Changing a minibinder against a Pseudomonadota serine/threonine protein kinase

The surface that this binder covers on its target, a serine/threonine protein kinase from Pseudomonadota, combines a hydrophobic patch of helix and strand with loops rich in acidic side chains. Structures and outcomes alike are computed, so every statement about binding reflects a predicted interface, untested by experiment.

The target, possibly a single domain of the protein: MSDSCTHIVPVHTGDYPHAEAKAREILAWFQDRGLVAAAPSDCTLDGPGYAFTPKIQALFIEPMDPRVHDGVTRGLALHAGPRKVFHPMEGAELSFVCPGCGHDQGWDGVDAIGAWFAGEEDEPACPACGERFHINRYGTDRGGTDTPWAFSNLGLTLWNDHGGAFQPAFLDSMRALYGTDIRVVEVHI

The starting design, a three-helix minibinder of 67 residues: SKFEALEKFLQILGAHSPDADRLVALLVAVAIEDGDDERADDALRKYGEDYRENFERVAEKRRRRRR

In silico complex, binder last:
């Protein structure tokens, strides 16, 4: 038995300003549309969150597979303030590809991730070519095998959404709410 | 080494990560593959103690689903 989730994360430099206020705005957007419960509950593997209502199906192009509608933890978690690494968790492989020269650091890239996480360096240098790029510009999708990783102090997670492809209008709404491009990180545990 | 990188990544994610038990298992498996049984035992002891509350929380939630 496995769990899955989807992270939807803004793409930006520095820290996202007023992340806690933005998270409250995003939550209100979901609640105003009846997509999630009004009160928090223990409905995510991250801990407390906001349980999905049946209306959550409107976010997806295809109807939910009825077999995934069991007693699982299904809900929205919001992450705001502290920096977080949003990663797909599939396999134990890291690809960390320089956008300039194509050098893949593999797991050596964890040092750059750690420095970003600690707030020490946002623009790691490629060890092969010496050029610096913001951490979000390094390739992490393993040549398209995975969704890309995301690095931010703001994000949302849809735990056990089991919905497949999102409606384009929903993704447009997320871009509008964040005011940035977004990354969709698909996770299987 | 891969072990050192994975351990650093696990520490970045922290004890409350929903997949921390899987990453600890992977960390141990890497040590065993490298032939370093002492490092494997040390990782099991360290993370089995420091992360126990979260492992029990996640395991309990997953067991409830399997009923």
């Amino acid at each position: 038995m496995s769990d899955s989730c989807t992270h939807i994360v803004p793409v930006h430099t520095g820290d996202y300003p007023h992340a806690e206020a933005k998270a409250r705005e995003i939550l209100a957007w979901f609640q105003d549309r009846g997509l999630v419960a009004a009160a928090p509950s223990d409905c995510t593997l991250d801990g407390p969150g906001y349980a999905f209502t049946p209306k959550i199906q409107a976010l997806f192009i295809e109807p939910m597979d009825p077999r995934v509608h069991d007693g699982v933890t299904r809900g929205l978690a919001l992450h705001a303030g502290p920096r977080k690494v949003f990663h797909p968790m599939e396999g134990a492989e890291l690809s960390f590809v320089c956008p300039g020269c194509g050098h893949d650091q593999g797991w050596d890239g964890v040092d750059a991730i750690g420095a970003w996480f600690a707030g020490e360096e946002d623009e790691p240098a490629c060890p092969a070519c010496g050029e610096r790029f913001h951490i979000n510009r390094y390739g992490t999708d393993r040549g398209g095998t995975d969704t890309p990783w995301a690095f931010s102090n703001l994000g949302l997670t849809l735990w056990n959404d089991h919905g497949g492809a999102f409606q384009p209008a929903f993704l447009d709404s997320m871009r509008a709410l964040y005011g940035t491009d977004i990354r969709v990180v698909e996770v299987h545990i | 080494s891969k072990f050192e990188a994975l351990e650093k990544f696990l520490q970045i994610l922290g004890a409350h990560s929903p997949d921390a038990d899987r990453l600890v298992a992977l960390l141990v498996a890497v040590a065993i593959e490298d032939g370093d049984d002492e490092r494997a035992d040390d990782a099991l002891r360290k993370y089995g103690e420091d992360y126990r509350e979260n492992f029990e929380r996640v395991a309990e939630k997953r067991r409830r689903r399997r009923r």

The binder's first helix lies across the hydrophobic patch around target Trp107. Its second helix begins beside target Met89, and its third reaches the target's amino terminus and the loop carrying target Asp42. Each trial alters the current lead, the best design so far, and is compared with it.

Trial 1. Lys61 to Glu changes a third-helix residue that forms a salt bridge with target Asp42, hydrogen-bonds to the backbone of target Thr44 and rests against target Leu45. The predicted outcome for engagement of the target is a loss, and the change is dropped. Glu61 only grazes Thr44 and Leu45, and binder Arg22 loses its hydrogen bond to target Met89. A carboxylate probably suits this site poorly because it repels Asp42 and cannot donate lysine's hydrogen bond.

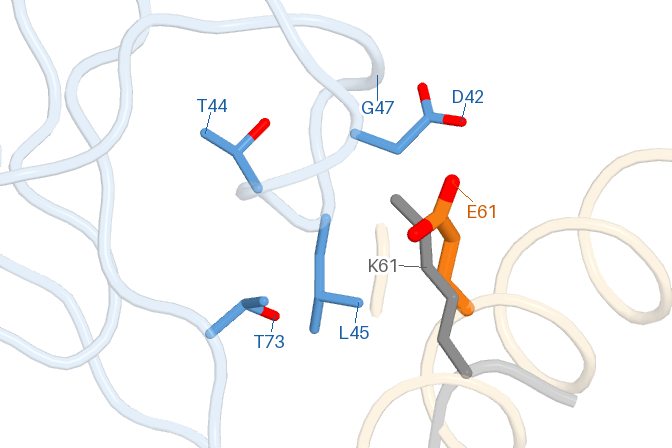
Lys61 to Glu, with the old side chain in gray, the new one in orange, and target Asp42, Thr44 and Leu45 in blue. The close-ups each come from a single predicted structure, whose polar contacts are dashed; the text counts only contacts that most of the models share.

Trial 2. Glu53 to Asp shortens a third-helix side chain that has no lasting contact with the target. The change is expected to leave the binder holding the target about as tightly, and it is not kept. Asp53 also stays clear of the target, which, with the conserved charge, probably accounts for the result.

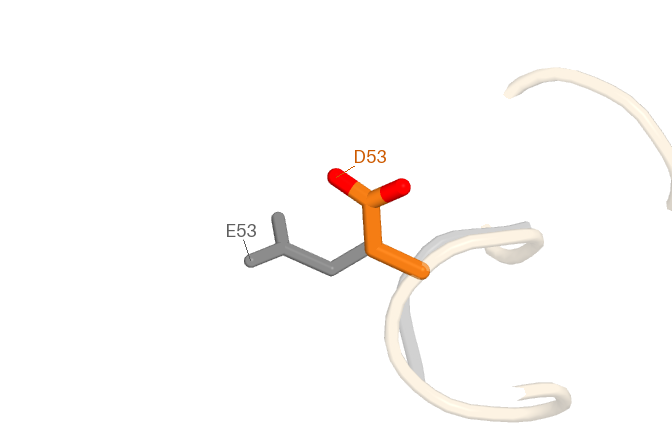
Glu53 to Asp, with no target residue near enough to draw.

Trial 3. Phe9 to Ser removes a first-helix ring that nestles against target His87, Trp107 and Trp149. All told, the variant is predicted to bind far more weakly, so Phe9 stays. The binder can no longer be placed reliably on the target. A small polar side chain presumably leaves this aromatic pocket unfilled.

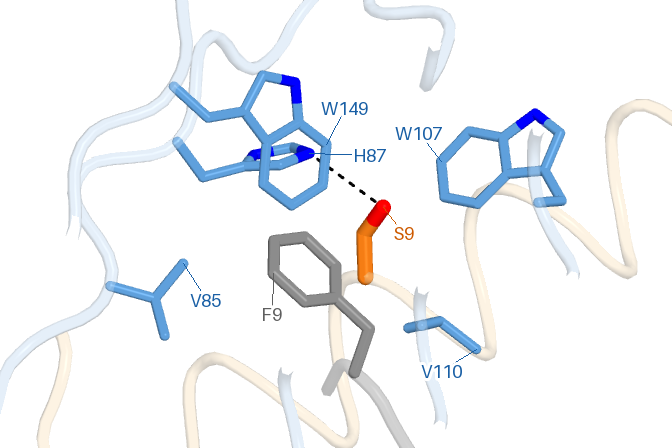
Phe9 to Ser, beside target His87, Trp107 and Trp149.

Trial 4. Arg62 to Met replaces a third-helix residue that forms a salt bridge with target Asp3. As modelled, the variant engages the target less strongly than the current lead does, and it is set aside. Met62 merely brushes target Asp3 and Ile189, while binder Arg22 loses its bond to target Met89 and binder Arg66 leaves target Met1. The likely cause is the missing positive charge.

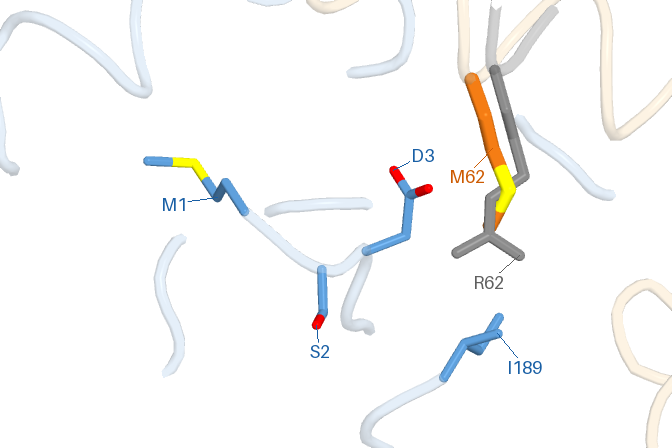
Arg62 to Met, beside target Met1, Asp3 and Ile189.

Trial 5. Arg62 to Leu puts a branched side chain in place of the same partner of target Asp3. The sequence containing it is predicted to bind much more loosely, and Arg62 is retained. No dependable bound arrangement emerges. Both neutral replacements point to a need for the salt bridge, and leucine may fare worse because it is shorter and less adaptable than methionine.

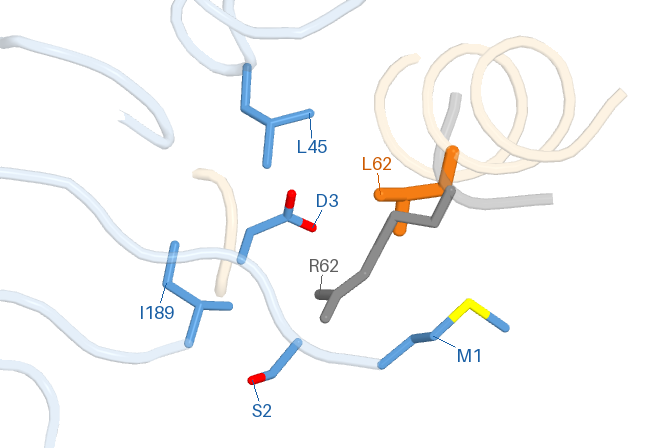
Arg62 to Leu, beside target Asp3, Leu45 and Ile189.

Trial 6. Arg22 to Ala trims a second-helix residue that hydrogen-bonds to the backbone of target Met89. The computed outcome for engagement is essentially no change, and the current lead stands. Ala22 scarcely reaches Met89, but binder Asp19 gains a hydrogen bond to target His87. Either the arginine's bond contributes little or the new one compensates.

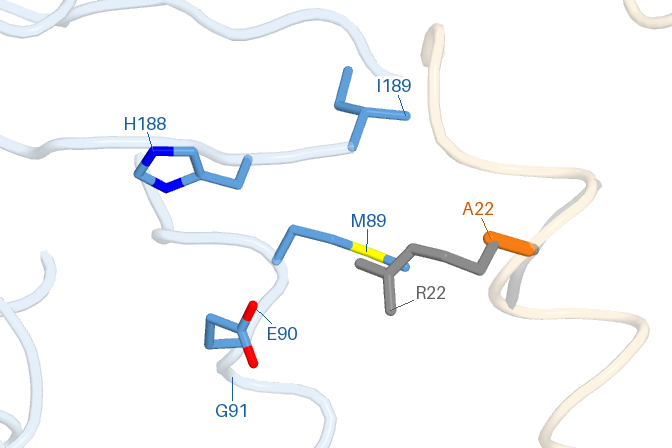
Arg22 to Ala, beside target Met89, Glu90 and Ile189.

Trial 7. Asp19 to Ile and Arg65 to Glu come together. Asp19, in the second helix, touches target Met89 and Ile189; Arg65, in the third, touches target Met1 and Val72 and pairs with target Asp3. The changes probably leave predicted binding about as tight, and neither is kept. Ile19 adds contact with target His87. Glu65 gives up the salt bridge but meets target Gly71 and hydrogen-bonds to the backbone of target Val72 and Thr73 and to the Thr73 side chain. Binder Arg22 loses its bond to Met89. Gains may offset losses, though the two changes cannot be judged separately.

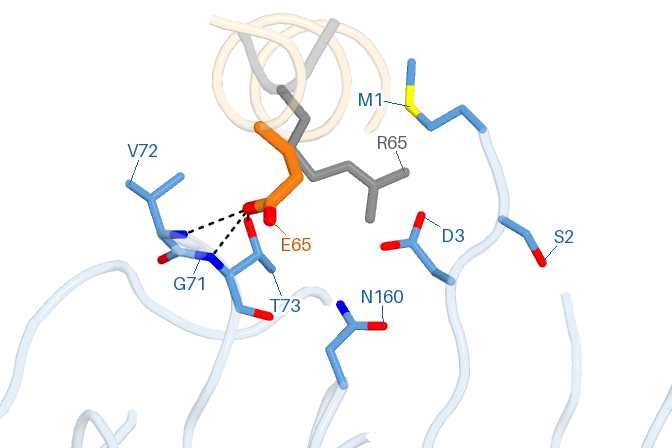
Arg65 to Glu, beside target Met1, Asp3, Gly71, Val72 and Thr73.

Trial 8. Ile12 to Asp alters a first-helix residue lying against target Ile113, Gly114 and Phe117. Overall, the variant is computed to bind far more weakly, and it is discarded. Its position on the target becomes uncertain. Burying a charge against this nonpolar helix face would cost the carboxylate its water without supplying a partner, a likely reason for the loss.

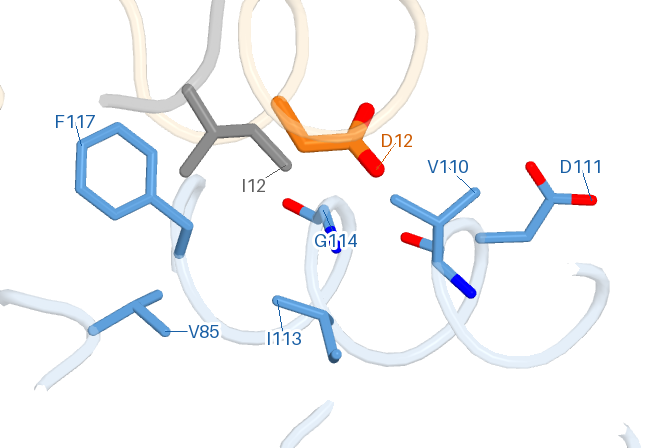
Ile12 to Asp, laid onto the earlier design's pose, beside target Ile113, Gly114 and Phe117.

Trial 9. Arg57 to Tyr replaces a third-helix residue that hydrogen-bonds to the backbone of target Leu45. The variant is predicted to engage the target less strongly than the current lead does, so Arg57 remains. Tyr57 instead hydrogen-bonds to target Asp42 and to the backbone of target Gly47, against which it also rests. These bonds apparently do not make up for losing the original bond and a positive charge beside an acidic loop.

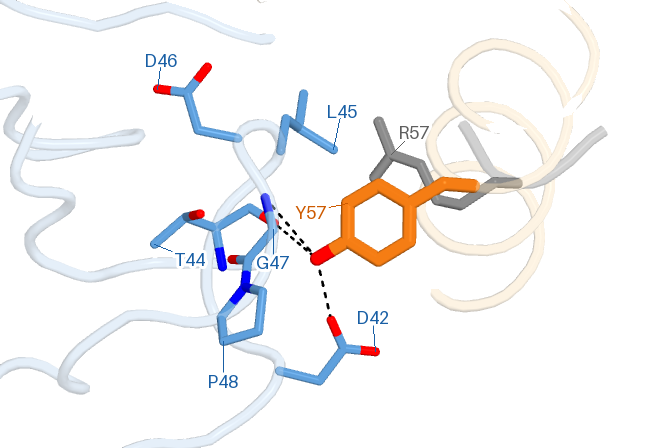
Arg57 to Tyr, beside target Asp42, Leu45, Asp46 and Gly47.

Trial 10. Binder Asp42 to Ala and Phe55 to Ile alter two third-helix positions, neither in steady contact with the target. The sequence containing both is predicted to bind more tightly and becomes the current lead. Neither new residue makes steady contact either, so the contacts do not explain the gain. Altered helix packing or reduced negative charge near an acidic target might contribute, but neither change can be credited alone.

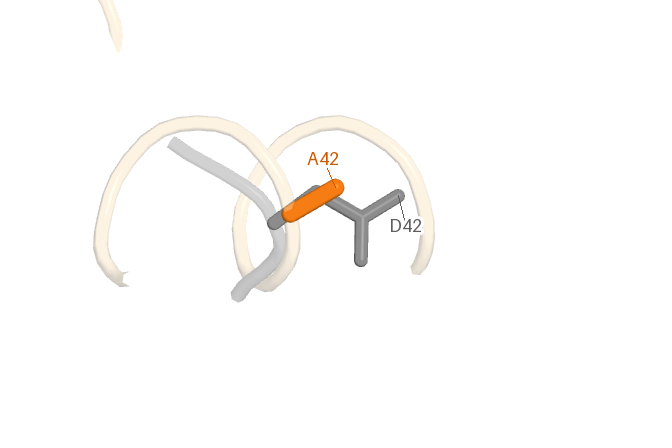
Binder Asp42 to Ala, with no target residue near enough to draw.

Trial 11. Phe9 to Tyr adds a hydroxyl to the ring that now sits among target His87, Trp107, Val110 and Trp149. The predicted outcome for engagement is a large loss, and the change is rejected. Tyr9 keeps those neighbors and hydrogen-bonds to His87, while distant binder Arg65 loses its bond to the backbone of target Ser2 and its contact with target Val72. The local contacts do not explain so large a loss, but the pocket may accommodate the extra polar group only by shifting the binder.

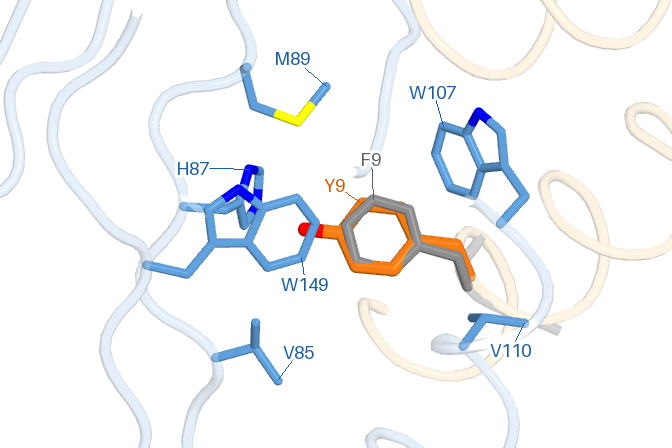
Phe9 to Tyr, beside target His87, Trp107, Val110 and Trp149.

Trial 12. Ile12 to Val shortens the side chain that touches target Ile113 and Phe117 in the current lead. The change is expected to leave the binder holding the target far less tightly, so Ile12 stays. Val12 reaches only Phe117. Binder Leu13 gains contact with target Val85 and binder Val58 with target Leu45, while binder Arg22 loses its bond to target Met89. Together with the aspartate result, this suggests that position 12 needs reach as well as hydrophobicity.

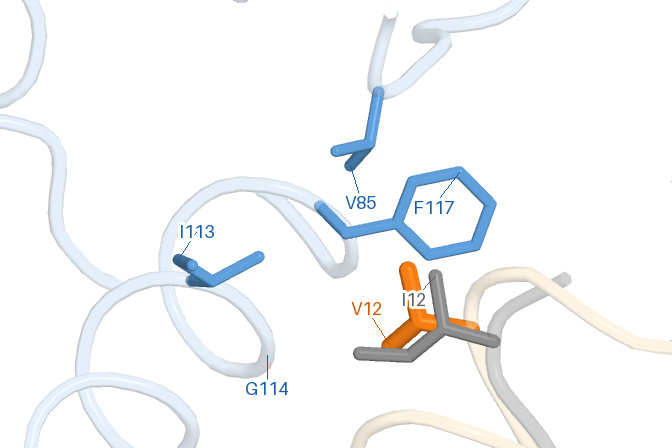
Ile12 to Val, beside target Val85, Ile113, Gly114 and Phe117.

Trial 13. Lys61 to Pro and Arg66 to Trp come together in the third helix, where Lys61 holds target Asp42, Thr44 and Leu45 and Arg66 touches target Met1. All told, the variant is predicted to bind far more weakly, and both changes are dropped. Pro61 only skims target Asp42 and Thr73, and Trp66 lies against target Ala51 and Val72. Binder Arg22, Arg57 and Arg65 lose hydrogen bonds to the target backbone, although Arg22 and Arg62 gain other contacts. Proline removes the salt bridge and may distort the helix, but the bulky tryptophan could also contribute.

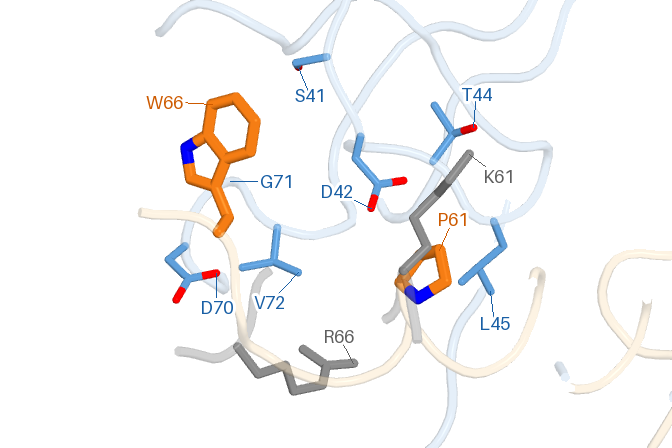
Lys61 to Pro and Arg66 to Trp, with the old binder laid onto the new pose, beside target Asp42, Thr44, Leu45 and Val72.

Trial 14. Leu26 to Glu puts a charge at a second-helix position that has no steady target contact in the current lead. As modelled, the variant engages the target more strongly than the current lead does, and it takes that place. Glu26 lies near target Glu93, a like charge, which does not explain the gain. Elsewhere, binder Lys2 gains a salt bridge with Glu93, binder Phe9 reaches target Val85, and binder Asp19 hydrogen-bonds to target His87. Binder Leu13 leaves His87, and binder Arg65 loses its bond to target Ser2. The benefit may come indirectly, from a slight reseating of the binder.

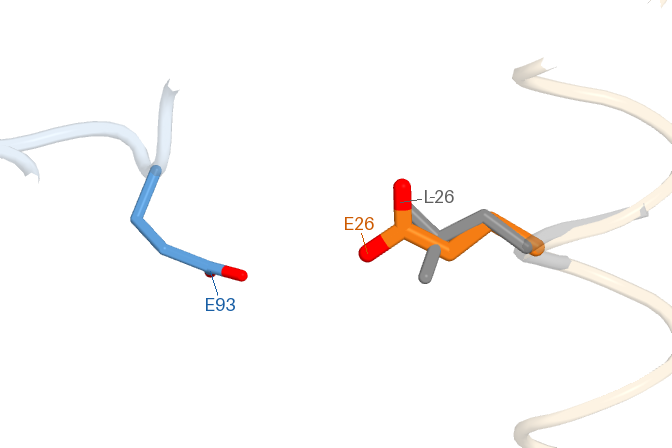
Leu26 to Glu, beside target Glu93.

Trial 15. Ala5 to Leu and Phe9 to Asn alter neighboring turns of the first helix. Ala5 touches target Trp107 and Val110, and Phe9 touches target Val85, His87, Trp107 and Trp149. The sequence containing both changes is predicted to bind much more loosely and is not kept. The binder finds no trustworthy placement. Losing the ring is a plausible cause, as with serine, but this trial cannot separate the changes.

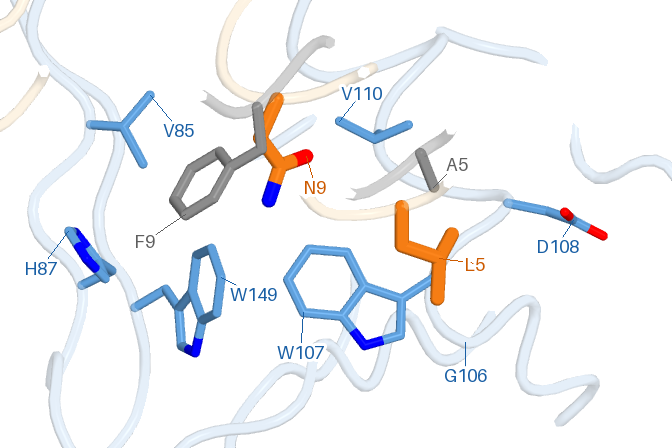
Ala5 to Leu and Phe9 to Asn, laid onto the earlier design's pose, beside target His87, Trp107, Val110 and Trp149.

Trial 16. Ala5 to Leu, now alone, enlarges the residue against target Trp107 and Val110. The computed outcome for engagement is a loss, and Ala5 stays. Leu5 touches target Trp107 and Asp108. Binder Lys2 parts from target Glu93 and Trp107, and binder Phe9 from target Val85, although binder Ile12 and Leu13 gain contacts. The larger side chain probably nudges the helix out of position. This milder loss suggests that Asn9 added substantially to the previous one.

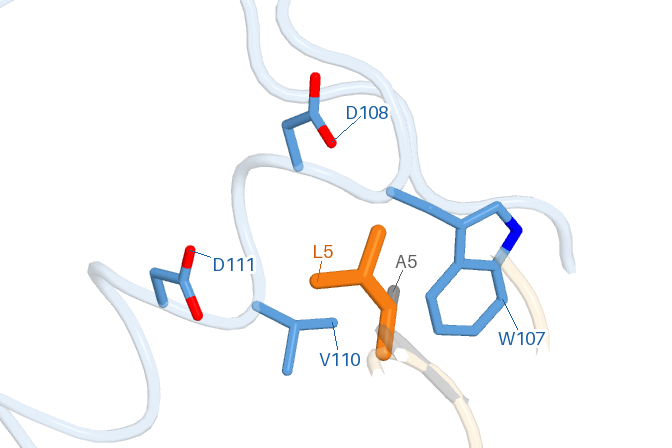
Ala5 to Leu, beside target Trp107, Asp108 and Val110.

Trial 17. Phe9 to Met substitutes a flexible nonpolar chain for the ring among target Val85, His87, Trp107 and Trp149. The change is expected to leave the binder holding the target less tightly, and it is not adopted. Met9 keeps both tryptophans but trades Val85 and His87 for target Val110 and Ile113. Binder Leu13 regains His87, while binder Asp19 loses its hydrogen bond to it. Methionine costs less than serine or tyrosine, probably because it supplies nonpolar bulk, though without the ring's shape.

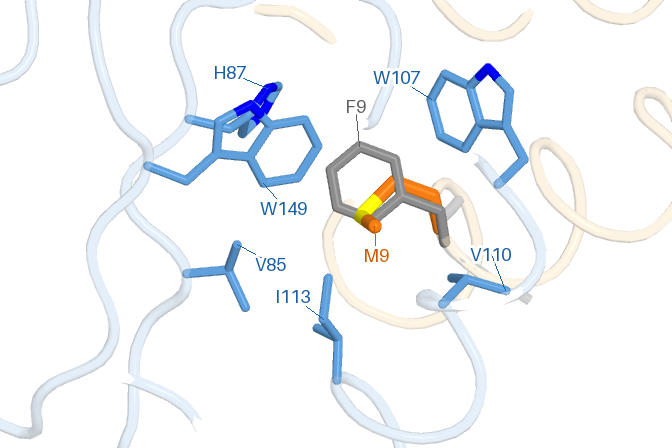
Phe9 to Met, beside target His87, Trp107, Val110, Ile113 and Trp149.

The best design overall is that of trial 14, which carries Asp42 to Ala, Phe55 to Ile and Leu26 to Glu. It is predicted to bind far better than the starting design, with a confidently modelled interface.

The final design: SKFEALEKFLQILGAHSPDADRLVAELVAVAIEDGDDERADAALRKYGEDYRENIERVAEKRRRRRR

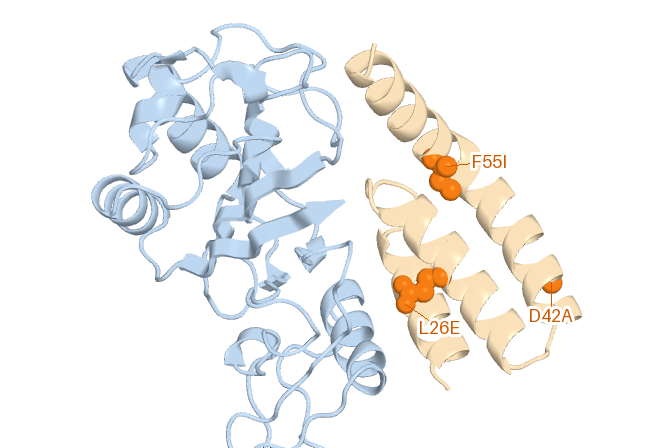
The final complex, with the target in pale blue, the binder in pale orange and the side chains that differ from the start as orange spheres.

The predictions favor a binder whose first helix fits the target's hydrophobic patch closely: small alanine at position 5 against target Trp107, phenylalanine at 9 in the aromatic pocket, and isoleucine at 12 against target Phe117. On the third helix they favor long, positively charged side chains, with Arg57 and Lys61 at the target's Asp42 loop and Arg62 at target Asp3. Binder positions 22 and 53 tolerate the changes tried, as do 19 and 65 when changed together.

The predictions disfavor extra bulk at position 5, polar groups or loss of the ring at 9, a shorter or charged residue at 12, and loss of positive charge at 57, 61 or 62. A new hydrogen bond is no assurance of improvement. The predicted gains come from preserving these central contacts while changing positions that had no steady hold on the target.